Side-chain edits in an antibody Fv directed at a Rap1a/Tai family immunity protein

The target was a Rap1a/Tai family immunity protein from Roseibium.

Target sequence: MRTFGLAVAACALVTLMDAKPAHALSGNDLFSACQYGRPVSKDVCYGYVVGALAQISAGRQQAQRDGTDYPWNICISNEYSYKQYVELFVAYLGDNKAQRHIDASWLFLSAMEDAIPCN

Starting Fv, numbered sequentially along each chain: VH: EVQLVQSGAEVKKPGSSVKVSCKASGGGISLDGISWVRQAPGQGLEWMGGIISLIGMINYAQKFQGRVTITADESTSTAYMELSSLRSEDTAVYYCARRDLWSDDPSVSSYSWGQGTLVTVSS VL: NFMLTQPHSVSESPGKTVTISCTRSSGSIRKEYVYWYQQRPGSAPTTVIYRDDERPSGVPDRFSGSIDSSSNSASLTISGLKTEDEADYYCQSTDVSRQQLVFGGGTKLTVL

Predicted complex (target, then binder):
């Protein structure tokens, strides 16, 4: 019992003392994750991009249901692989170094609007 | 290799609807791009629309907007295409086609096609 | 939407080389990838060229794809023609701004 309690307390103290502030992922975080060749970095990068694409689609559907205009001029292709979206995002981040510190979600929307606008 | 098995041939009257199914073997379809393409006798390939379930994206060819409905059921790994208000000129073979959007390998990232479903619309 | 224009038919003798063109009517052919499909009589299409010039596994290396920006076209080239290459061939690209897939009209290859 005492050794189990010490282990739990040590984990709790380490967690509390080392807890990082919650923050949104920045463009720098994604620029790093999307260019590093380790498997876990690729999963983080692709998961973020797929999730962001899903949010764009959900936002368009919500605007349609509400009878409003979706504010971003982005046309997602049935034919793009997820890697192609990653490449567009990385290229944008590379070209926009001064802005990479802001939220990755804003930068992703800007990157897609730049690369794949509708008519 | 993923294989696509479509529902059987159908004979339909003008003004009715048809729903063609496309079942994928070897796992779910949510990560993939699924397209529906038809071919009238002696004619070329004509895109009707497509779906990517993972991101909730559905697009229809302008010619079929309002008549075509594309859906997917991930629990059965099956995509569907329904065409309403059938006319004789809708007589065609209807194909589903699938791309793996996750991979860069040309052997799985290129379209894999179902066997086709003949729909005959006769008065 | 832009159109992809293919010759209606081409023919060539076994052992020779044939080139099938696919010309984009507006906007650059390089803006989006081009795919090529083979359809033998009575069969579903199969992919022979992926992303302009890549071959899926199992496609012979005598099939090649290329892009020519000056003529705004893609080409499918089949060298060492065999009678089994007799089929219809379709190019396909994407009109992303309209979220539409675009097929060429198809080319009937006859091997004489």
């Amino acid at each position: 019992m005492r050794t189990f309690g010490l282990a739990v307390a040590a984990c709790a103290l380490v967690t509390l003392m080392d807890a990082k502030p919650a923050h949104a992922l920045s463009g720098n975080d994604l620029f790093s994750a999307c260019q590093y060749g380790r498997p876990v970095s690729k999963d983080v990068c692709y998961g973020y991009v797929v999730g962001a694409l899903a949010q764009i689609s959900a936002g368009r559907q919500q605007a349609q249901r509400d009878g409003t205009d979706y504010p971003w001029n982005i046309c997602i292709s049935n034919e793009y692989s997820y890697k192609q979206y990653v490449e567009l995002f990385v290229a944008y981040l590379g070209d926009n170094k001064a802005q990479r510190h802001i939220d990755a979600s804003w930068l992703f929307l800007s990157a897609m609007e730049d690369a794949i606008p509708c008519n | 290799e993923v294989q696509l098995v479509q529902s059987g041939a159908e004979v339909k009257k003008p003004g009715s609807s048809v729903k063609v199914s496309c079942k994928a073997s070897g796992g779910g379809i949510s990560l993939d791009g699924i397209s529906w393409v038809r071919q009238a006798p002696g004619q070329g390939l004509e895109w009707m629309g497509g779906i990517i379930s993972l991101i909730g994206m559905i697009n229809y060819a302008q010619k079929f907007q309002g008549r075509v409905t594309i859906t997917a059921d991930e629990s059965t790994s099956t995509a569907y295409m329904e065409l309403s208000s059938l006319r004789s000129e809708d007589t065609a073979v209807y194909y589903c086609a699938r791309r793996d959007l996750w991979s860069d390998d040309p052997s799985v990232s290129s379209y894999s096609w179902g066997q086709g479903t003949l729909v005959t619309v006769s008065s | 939407n832009f159109m992809l224009t293919q010759p209606h038919s081409v023919s060539e003798s076994p052992g020779k080389t044939v080139t099938i063109s696919c010309t984009r009517s507006s906007g650059s052919i390089r803006k989006e990838y081009v795919y090529w499909y083979q359809q033998r009589p009575g069969s579903a299409p199969t992919t022979v060229i992926y992303r302009d010039d890549e071959r899926p596994s199992g496609v012979p290396d005598r099939f090649s794809g290329s892009i020519d920006s000056s003529s705004n076209s893609a080409s499918l080239t089949i060298s060492g023609l065999k009678t089994e290459d007799e089929a219809d061939y379709y190019c396909q690209s994407t009109d992303v701004s309209r979220q539409q897939l675009v097929f060429g009209g198809g080319t009937k290859l006859t091997v004489l």

All structures and binding outcomes described here were computational predictions, and none was measured experimentally.

1. The first variant introduced heavy-chain R99->D/L101->Q/P106->S into CDR-H3. R99 had formed a salt bridge with target E79, L101 had packed against target S81 and Y82 with a backbone hydrogen bond to the latter, and P106 had made no lasting contact. The edits were predicted to destabilize the starting complex severely. No reliable pose emerged, although an aspartate facing target E79 and a polar replacement for leucine were both plausible causes.

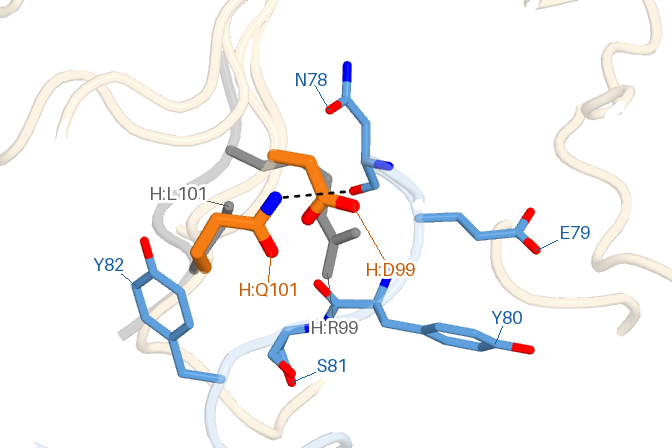
Heavy-chain R99->D/L101->Q near target N78, E79, S81 and Y82, with old side chains in gray, new ones in orange and target residues in blue. Throughout, dashed lines are the polar contacts of just the one model drawn; the description keeps to bonds found in a majority of the models.

2. Heavy-chain N59->F in CDR-H2 was combined with light-chain Q99->Y/L101->F in CDR-L3. N59 had grazed target I76 and N78, Q99 had contacted target C75 and hydrogen-bonded to the I76 backbone, and L101 had rested on target E79. This variant greatly underperformed the starting design in silico and could not be placed with confidence. The added rings may have crowded the target loop or cost the glutamine's hydrogen bond.

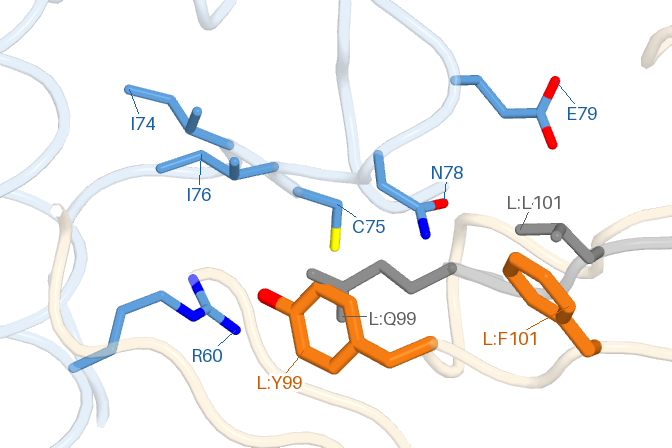
Light-chain Q99->Y/L101->F beside target C75, I76, N78 and E79.

3. Light-chain E32->F/Y33->Q altered CDR-L1, where E32 had hydrogen-bonded to target Y80 and Y33 had packed against target Q84. The modelled interface deteriorated. Q33 formed a hydrogen bond to target Q84, but F32 found no stable partner, and heavy-chain Y111 lost its packing on target E79. The new bond apparently did not repay these losses.

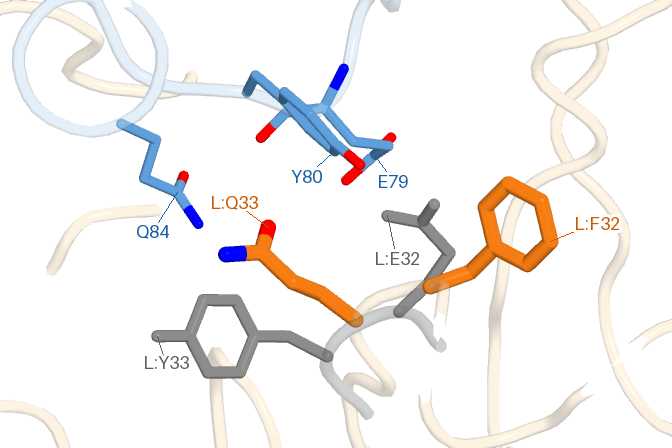
Light-chain E32->F/Y33->Q with target E79, Y80 and Q84.

4. Heavy-chain I52->M in CDR-H2 accompanied light-chain T94->V in CDR-L3. I52 had lain against target N78, and T94 against target E79. The pair was predicted to stabilize the complex and was carried forward as the running best. M52 reached target Y82 as well as N78, while V94 kept the threonine's contact. The longer, flexible methionine probably filled the space better, although a contribution from valine could not be excluded.

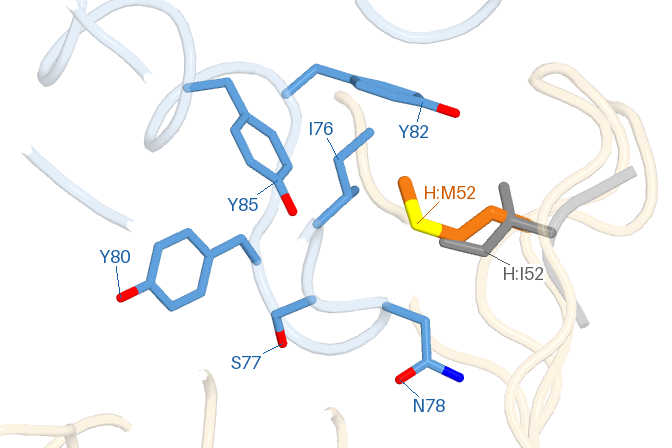
Heavy-chain I52->M among target I76, S77, N78 and Y82.

5. Heavy-chain W102->G removed a CDR-H3 side chain that had packed against target Y46, V50 and Y82. This single edit was predicted to be strongly deleterious, and no dependable binding geometry remained. Glycine presumably left this hydrophobic helical surface uncovered and may also have loosened CDR-H3.

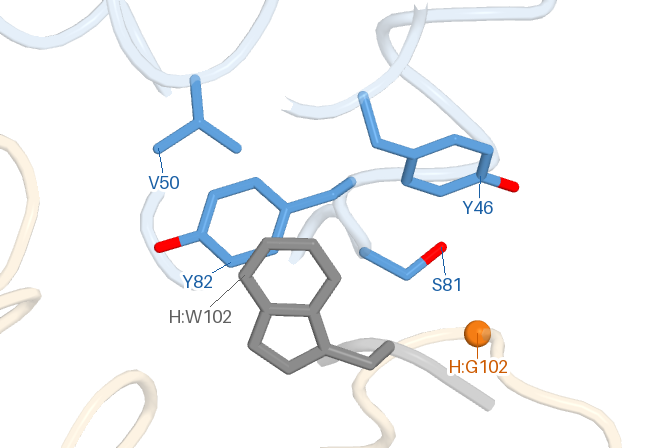
Heavy-chain W102->G, laid onto the earlier design's pose, with target Y46, V50, S81 and Y82.

6. Heavy-chain I55->L/L101->P/W102->F spanned CDR-H2 and CDR-H3. I55 had contacted target L53, A54 and Y82, L101 had shared a backbone hydrogen bond with target Y82, and W102 had covered target Y46, V50 and Y82. The modelled interface deteriorated sharply, leaving no trustworthy pose. Proline was the likeliest cause, since it lacks a backbone NH and restricts loop geometry, but it was not tested alone.

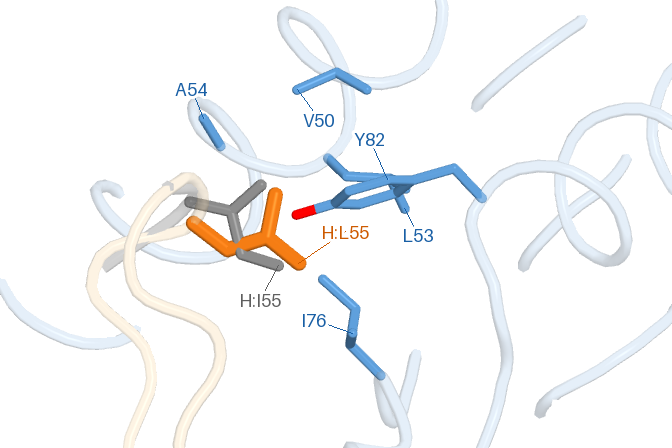
Heavy-chain I55->L near target V50, L53, A54, I76 and Y82.

7. Heavy-chain M52->L/I55->L placed leucines in CDR-H2, where M52 had touched target N78 and Y82, and I55 target L53, A54 and Y82. The variant underperformed the running best in silico. L52 only brushed its former partners, L55 lost target Y82, and the heavy-chain G56 backbone lost a hydrogen bond to target S57, although light-chain V96 gained contact with target C75. Side-chain shape thus seemed to matter here beyond hydrophobicity alone.

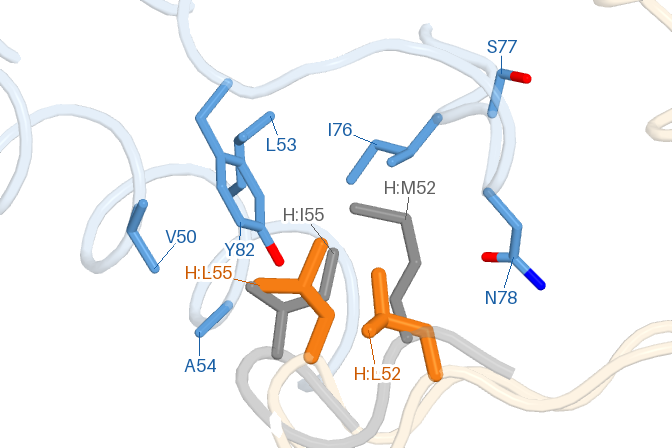
Heavy-chain M52->L/I55->L with target L53, A54, N78 and Y82.

8. Heavy-chain M57->T in CDR-H2 was joined by light-chain S97->Y/Q99->F in CDR-L3. M57 had packed against target I76, S97 against target C118 and N119, and Q99 had hydrogen-bonded to the target I76 backbone. The combination was predicted to destabilize the complex greatly and gave no credible pose. As in variant 2, an aromatic residue had replaced light-chain Q99, suggesting a role for its amide, though the accompanying edits could also have been responsible.

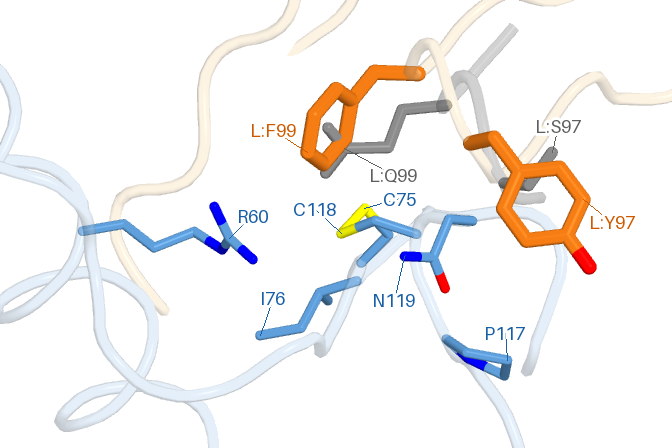
Light-chain S97->Y/Q99->F beside target C75, I76, C118 and N119.

9. Heavy-chain D104->Y and light-chain E32->A removed two acidic side chains. D104, in CDR-H3, had formed a salt bridge with target K83, and E32 a hydrogen bond with target Y80. The edits were predicted to be highly deleterious. The binding mode was too uncertain to inspect, but tyrosine could not supply the charge that paired with lysine, nor alanine a side-chain hydrogen bond, and either loss may have mattered.

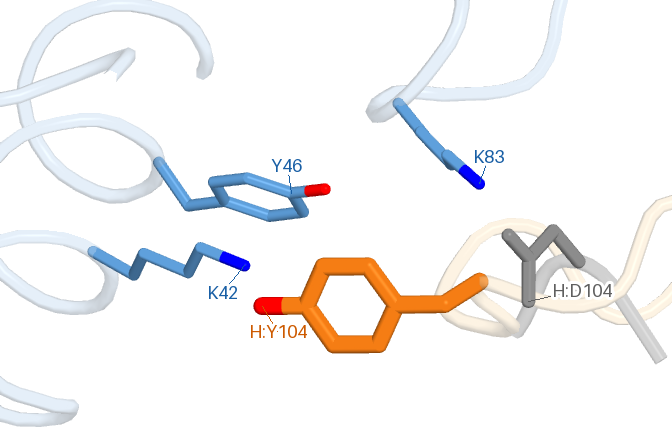
Heavy-chain D104->Y near target K42, Y46 and K83.

10. Heavy-chain W102->G returned alongside light-chain E32->N/V96->I. W102 had covered target Y46, V50 and Y82, E32 had bonded to target Y80, and V96, in CDR-L3, had touched target S77, Y80 and I116. The modelled interface deteriorated. G102 and N32 made only glancing contacts, and I96 lost target S77. Polar links also disappeared elsewhere, including the salt bridge from heavy-chain D104 to target K83. The missing indole probably contributed, but the contacts did not explain why the penalty was milder than in variant 5.

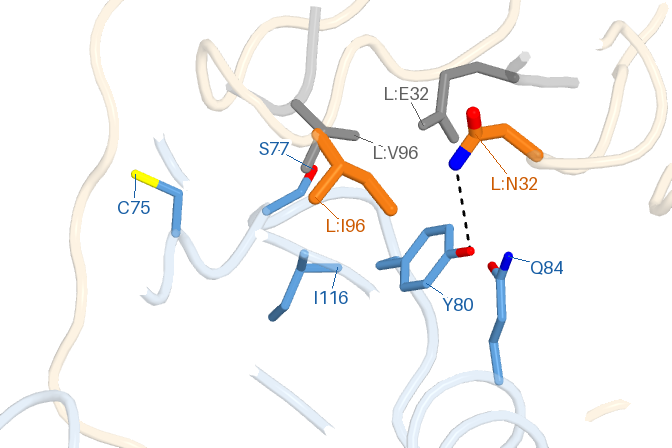
Light-chain E32->N/V96->I with target S77, Y80, Q84 and I116.

11. Heavy-chain W102->F alone put a smaller ring where tryptophan had met target Y46, V50 and Y82. The edit was predicted to be roughly neutral, and the running best kept W102. Phenylalanine lost target V50 but retained both tyrosines. Set against the glycine variants, this suggested that packing on the tyrosines was the main function of the position.

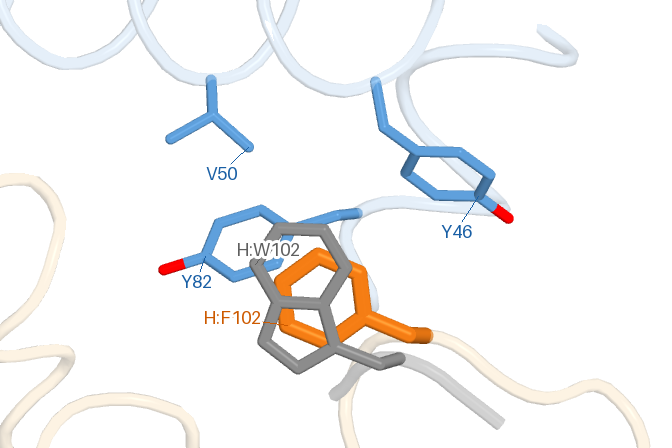
Heavy-chain W102->F facing target Y46, V50 and Y82.

12. Heavy-chain Y111->P in CDR-H3 was paired with light-chain V96->I. Y111 had packed against and hydrogen-bonded to target E79, while V96 had contacted target S77, Y80 and I116. In silico, the variant underperformed. P111 made no persistent contact, and I96 exchanged target Y80 for C75. Heavy-chain W102 also lost target V50, and heavy-chain D104 its salt bridge, consistent with proline distorting CDR-H3.

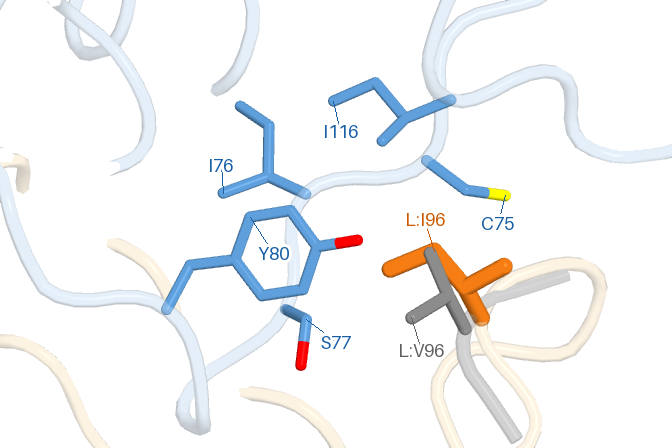
Light-chain V96->I among target C75, S77, Y80 and I116.

13. Light-chain E32->Y/R51->H changed CDR-L1 and CDR-L2. E32 had hydrogen-bonded to target Y80, and R51 to target S81 and Q84. A large destabilization of the complex was predicted, with no well-defined placement of the Fv. Histidine may have been too short to reproduce the arginine's bonds, and tyrosine may have fitted poorly at position 32, as phenylalanine seemed to in variant 3.

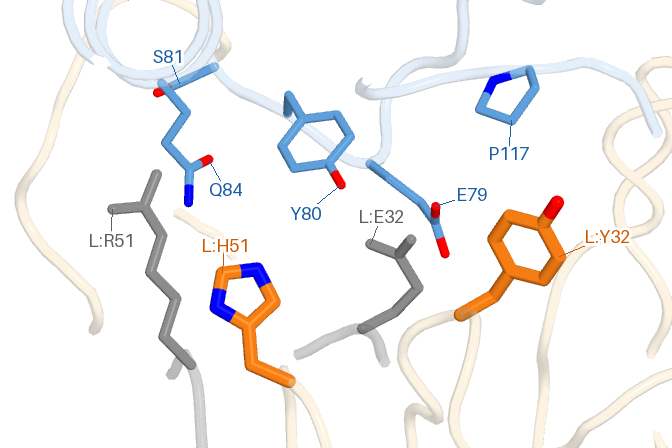
Light-chain E32->Y/R51->H near target E79, Y80, S81 and Q84.

14. Light-chain E32->N/V94->L/L101->W involved CDR-L1 and CDR-L3, where E32 had bonded to target Y80, and V94 and L101 had both rested on target E79. The variant outperformed the running best in silico and replaced it. N32 now hydrogen-bonded to target E79, L94 packed against that residue, and W101 lightly touched target N78. Heavy-chain M52 gained contact with target S77, and heavy-chain L101 and Y111 with target N78. Hydrogen bonds to target S57 were lost, as was the salt bridge of heavy-chain R99, which therefore appeared dispensable in this arrangement. A neutral amide plausibly suited target E79 better than a like-charged glutamate, but no single edit could be credited.

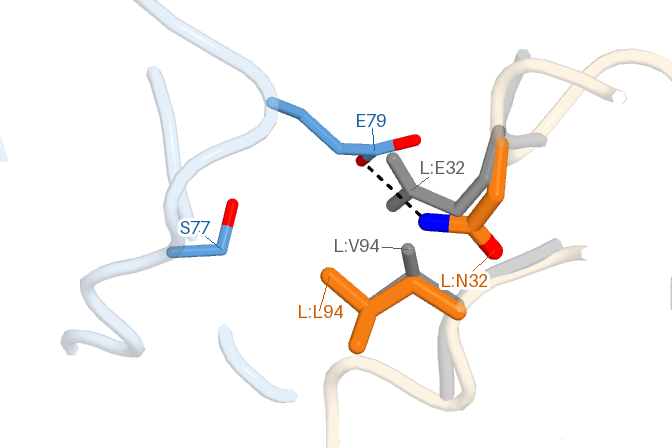
Light-chain E32->N/V94->L with target S77 and E79, the earlier binder laid onto the variant's pose.

15. Heavy-chain S110->H changed a CDR-H3 residue that had made no consistent target contact. The modelled interface improved, and this variant became the running best. H110 likewise stayed clear of the target, but heavy-chain L101 regained target S81, and light-chain W101 hydrogen-bonded to target N78 and packed against E79. Heavy-chain Y111 lost its bond to target N78, while heavy-chain D104 no longer lay near the like-charged target E87. The benefit was presumably indirect, perhaps arising from a shift in loop conformation.

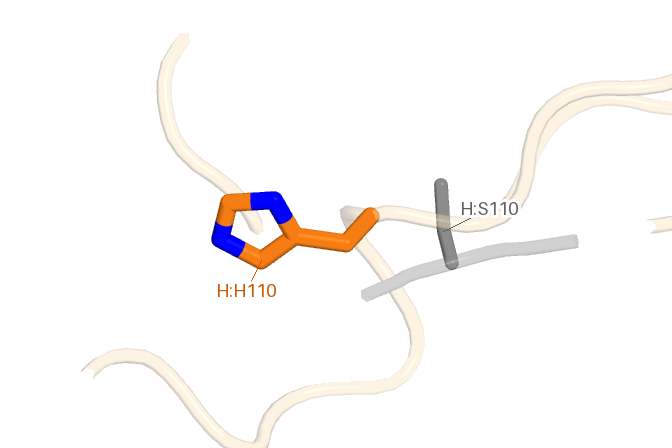
Heavy-chain S110->H, with no target residue near enough to be drawn.

16. Heavy-chain L31->H in CDR-H1 was combined with light-chain N32->L/V96->I. L31 had grazed target Y82, N32 had hydrogen-bonded to target E79, and V96 had skimmed target C75, P117 and C118. The set was predicted to be deleterious. H31 remained marginal, L32 packed against target E79 without a hydrogen bond, and I96 settled on target C75. Light-chain L94 and W101 lost their packing on target E79, and W101 its bond to target N78. The new nonpolar contacts apparently could not replace these interactions with the polar loop.

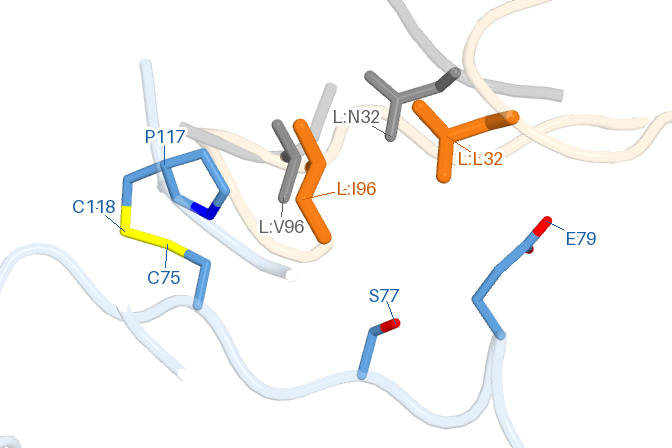
Light-chain N32->L/V96->I beside target C75, E79, P117 and C118.

The best design overall was variant 15, which carried heavy-chain I52->M/S110->H and light-chain E32->N/T94->L/L101->W relative to the start. It far outperformed the starting design in silico, although its interface was predicted with only moderate confidence.

Final sequence: VH: EVQLVQSGAEVKKPGSSVKVSCKASGGGISLDGISWVRQAPGQGLEWMGGIMSLIGMINYAQKFQGRVTITADESTSTAYMELSSLRSEDTAVYYCARRDLWSDDPSVSHYSWGQGTLVTVSS VL: NFMLTQPHSVSESPGKTVTISCTRSSGSIRKNYVYWYQQRPGSAPTTVIYRDDERPSGVPDRFSGSIDSSSNSASLTISGLKTEDEADYYCQSLDVSRQQWVFGGGTKLTVL

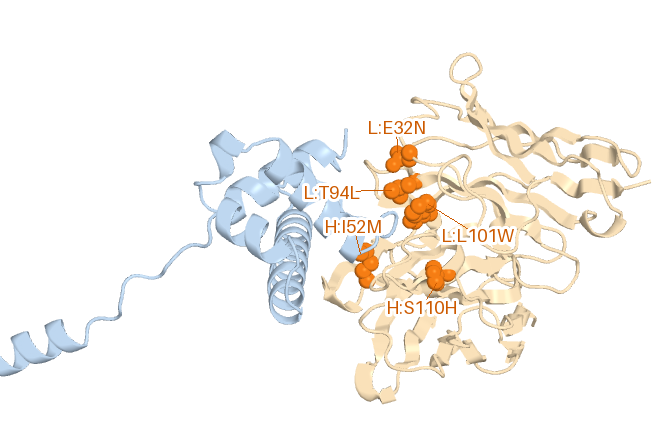
The whole final complex, with the target in pale blue, the binder in pale orange and side chains that differ from the start as orange spheres.

Taken together, the predictions favored hydrophobic heavy-chain packing around target Y82 and the helix bearing Y46, V50, L53 and A54. Heavy-chain M52, L54, I55 and L101 supplied this packing, with L101 adding a backbone hydrogen bond to target Y82, and either tryptophan or phenylalanine served at position 102. Nearby, heavy-chain M57 covered target I76, the heavy-chain G56 backbone bonded to target Q61, and the acidic heavy-chain D104 paired with target K83.

Along the target loop from C75 to E79, the predictions favored neutral hydrogen-bonding side chains supported by packing. Light-chain Q99 engaged the target I76 backbone, light-chain W101 bonded to target N78, and light-chain N32 and L94 met target E79. Histidine was preferred to serine at heavy-chain position 110 despite making no direct contact.

The clearest change to avoid was glycine at heavy-chain position 102. The predictions also disfavored prolines at heavy-chain 101 and 111, leucines at heavy-chain 52 and 55, aspartate at heavy-chain 99, loss of the charge at heavy-chain 104, and aromatic residues at light-chain 32 and 99, although each of these was examined only in combination with other edits.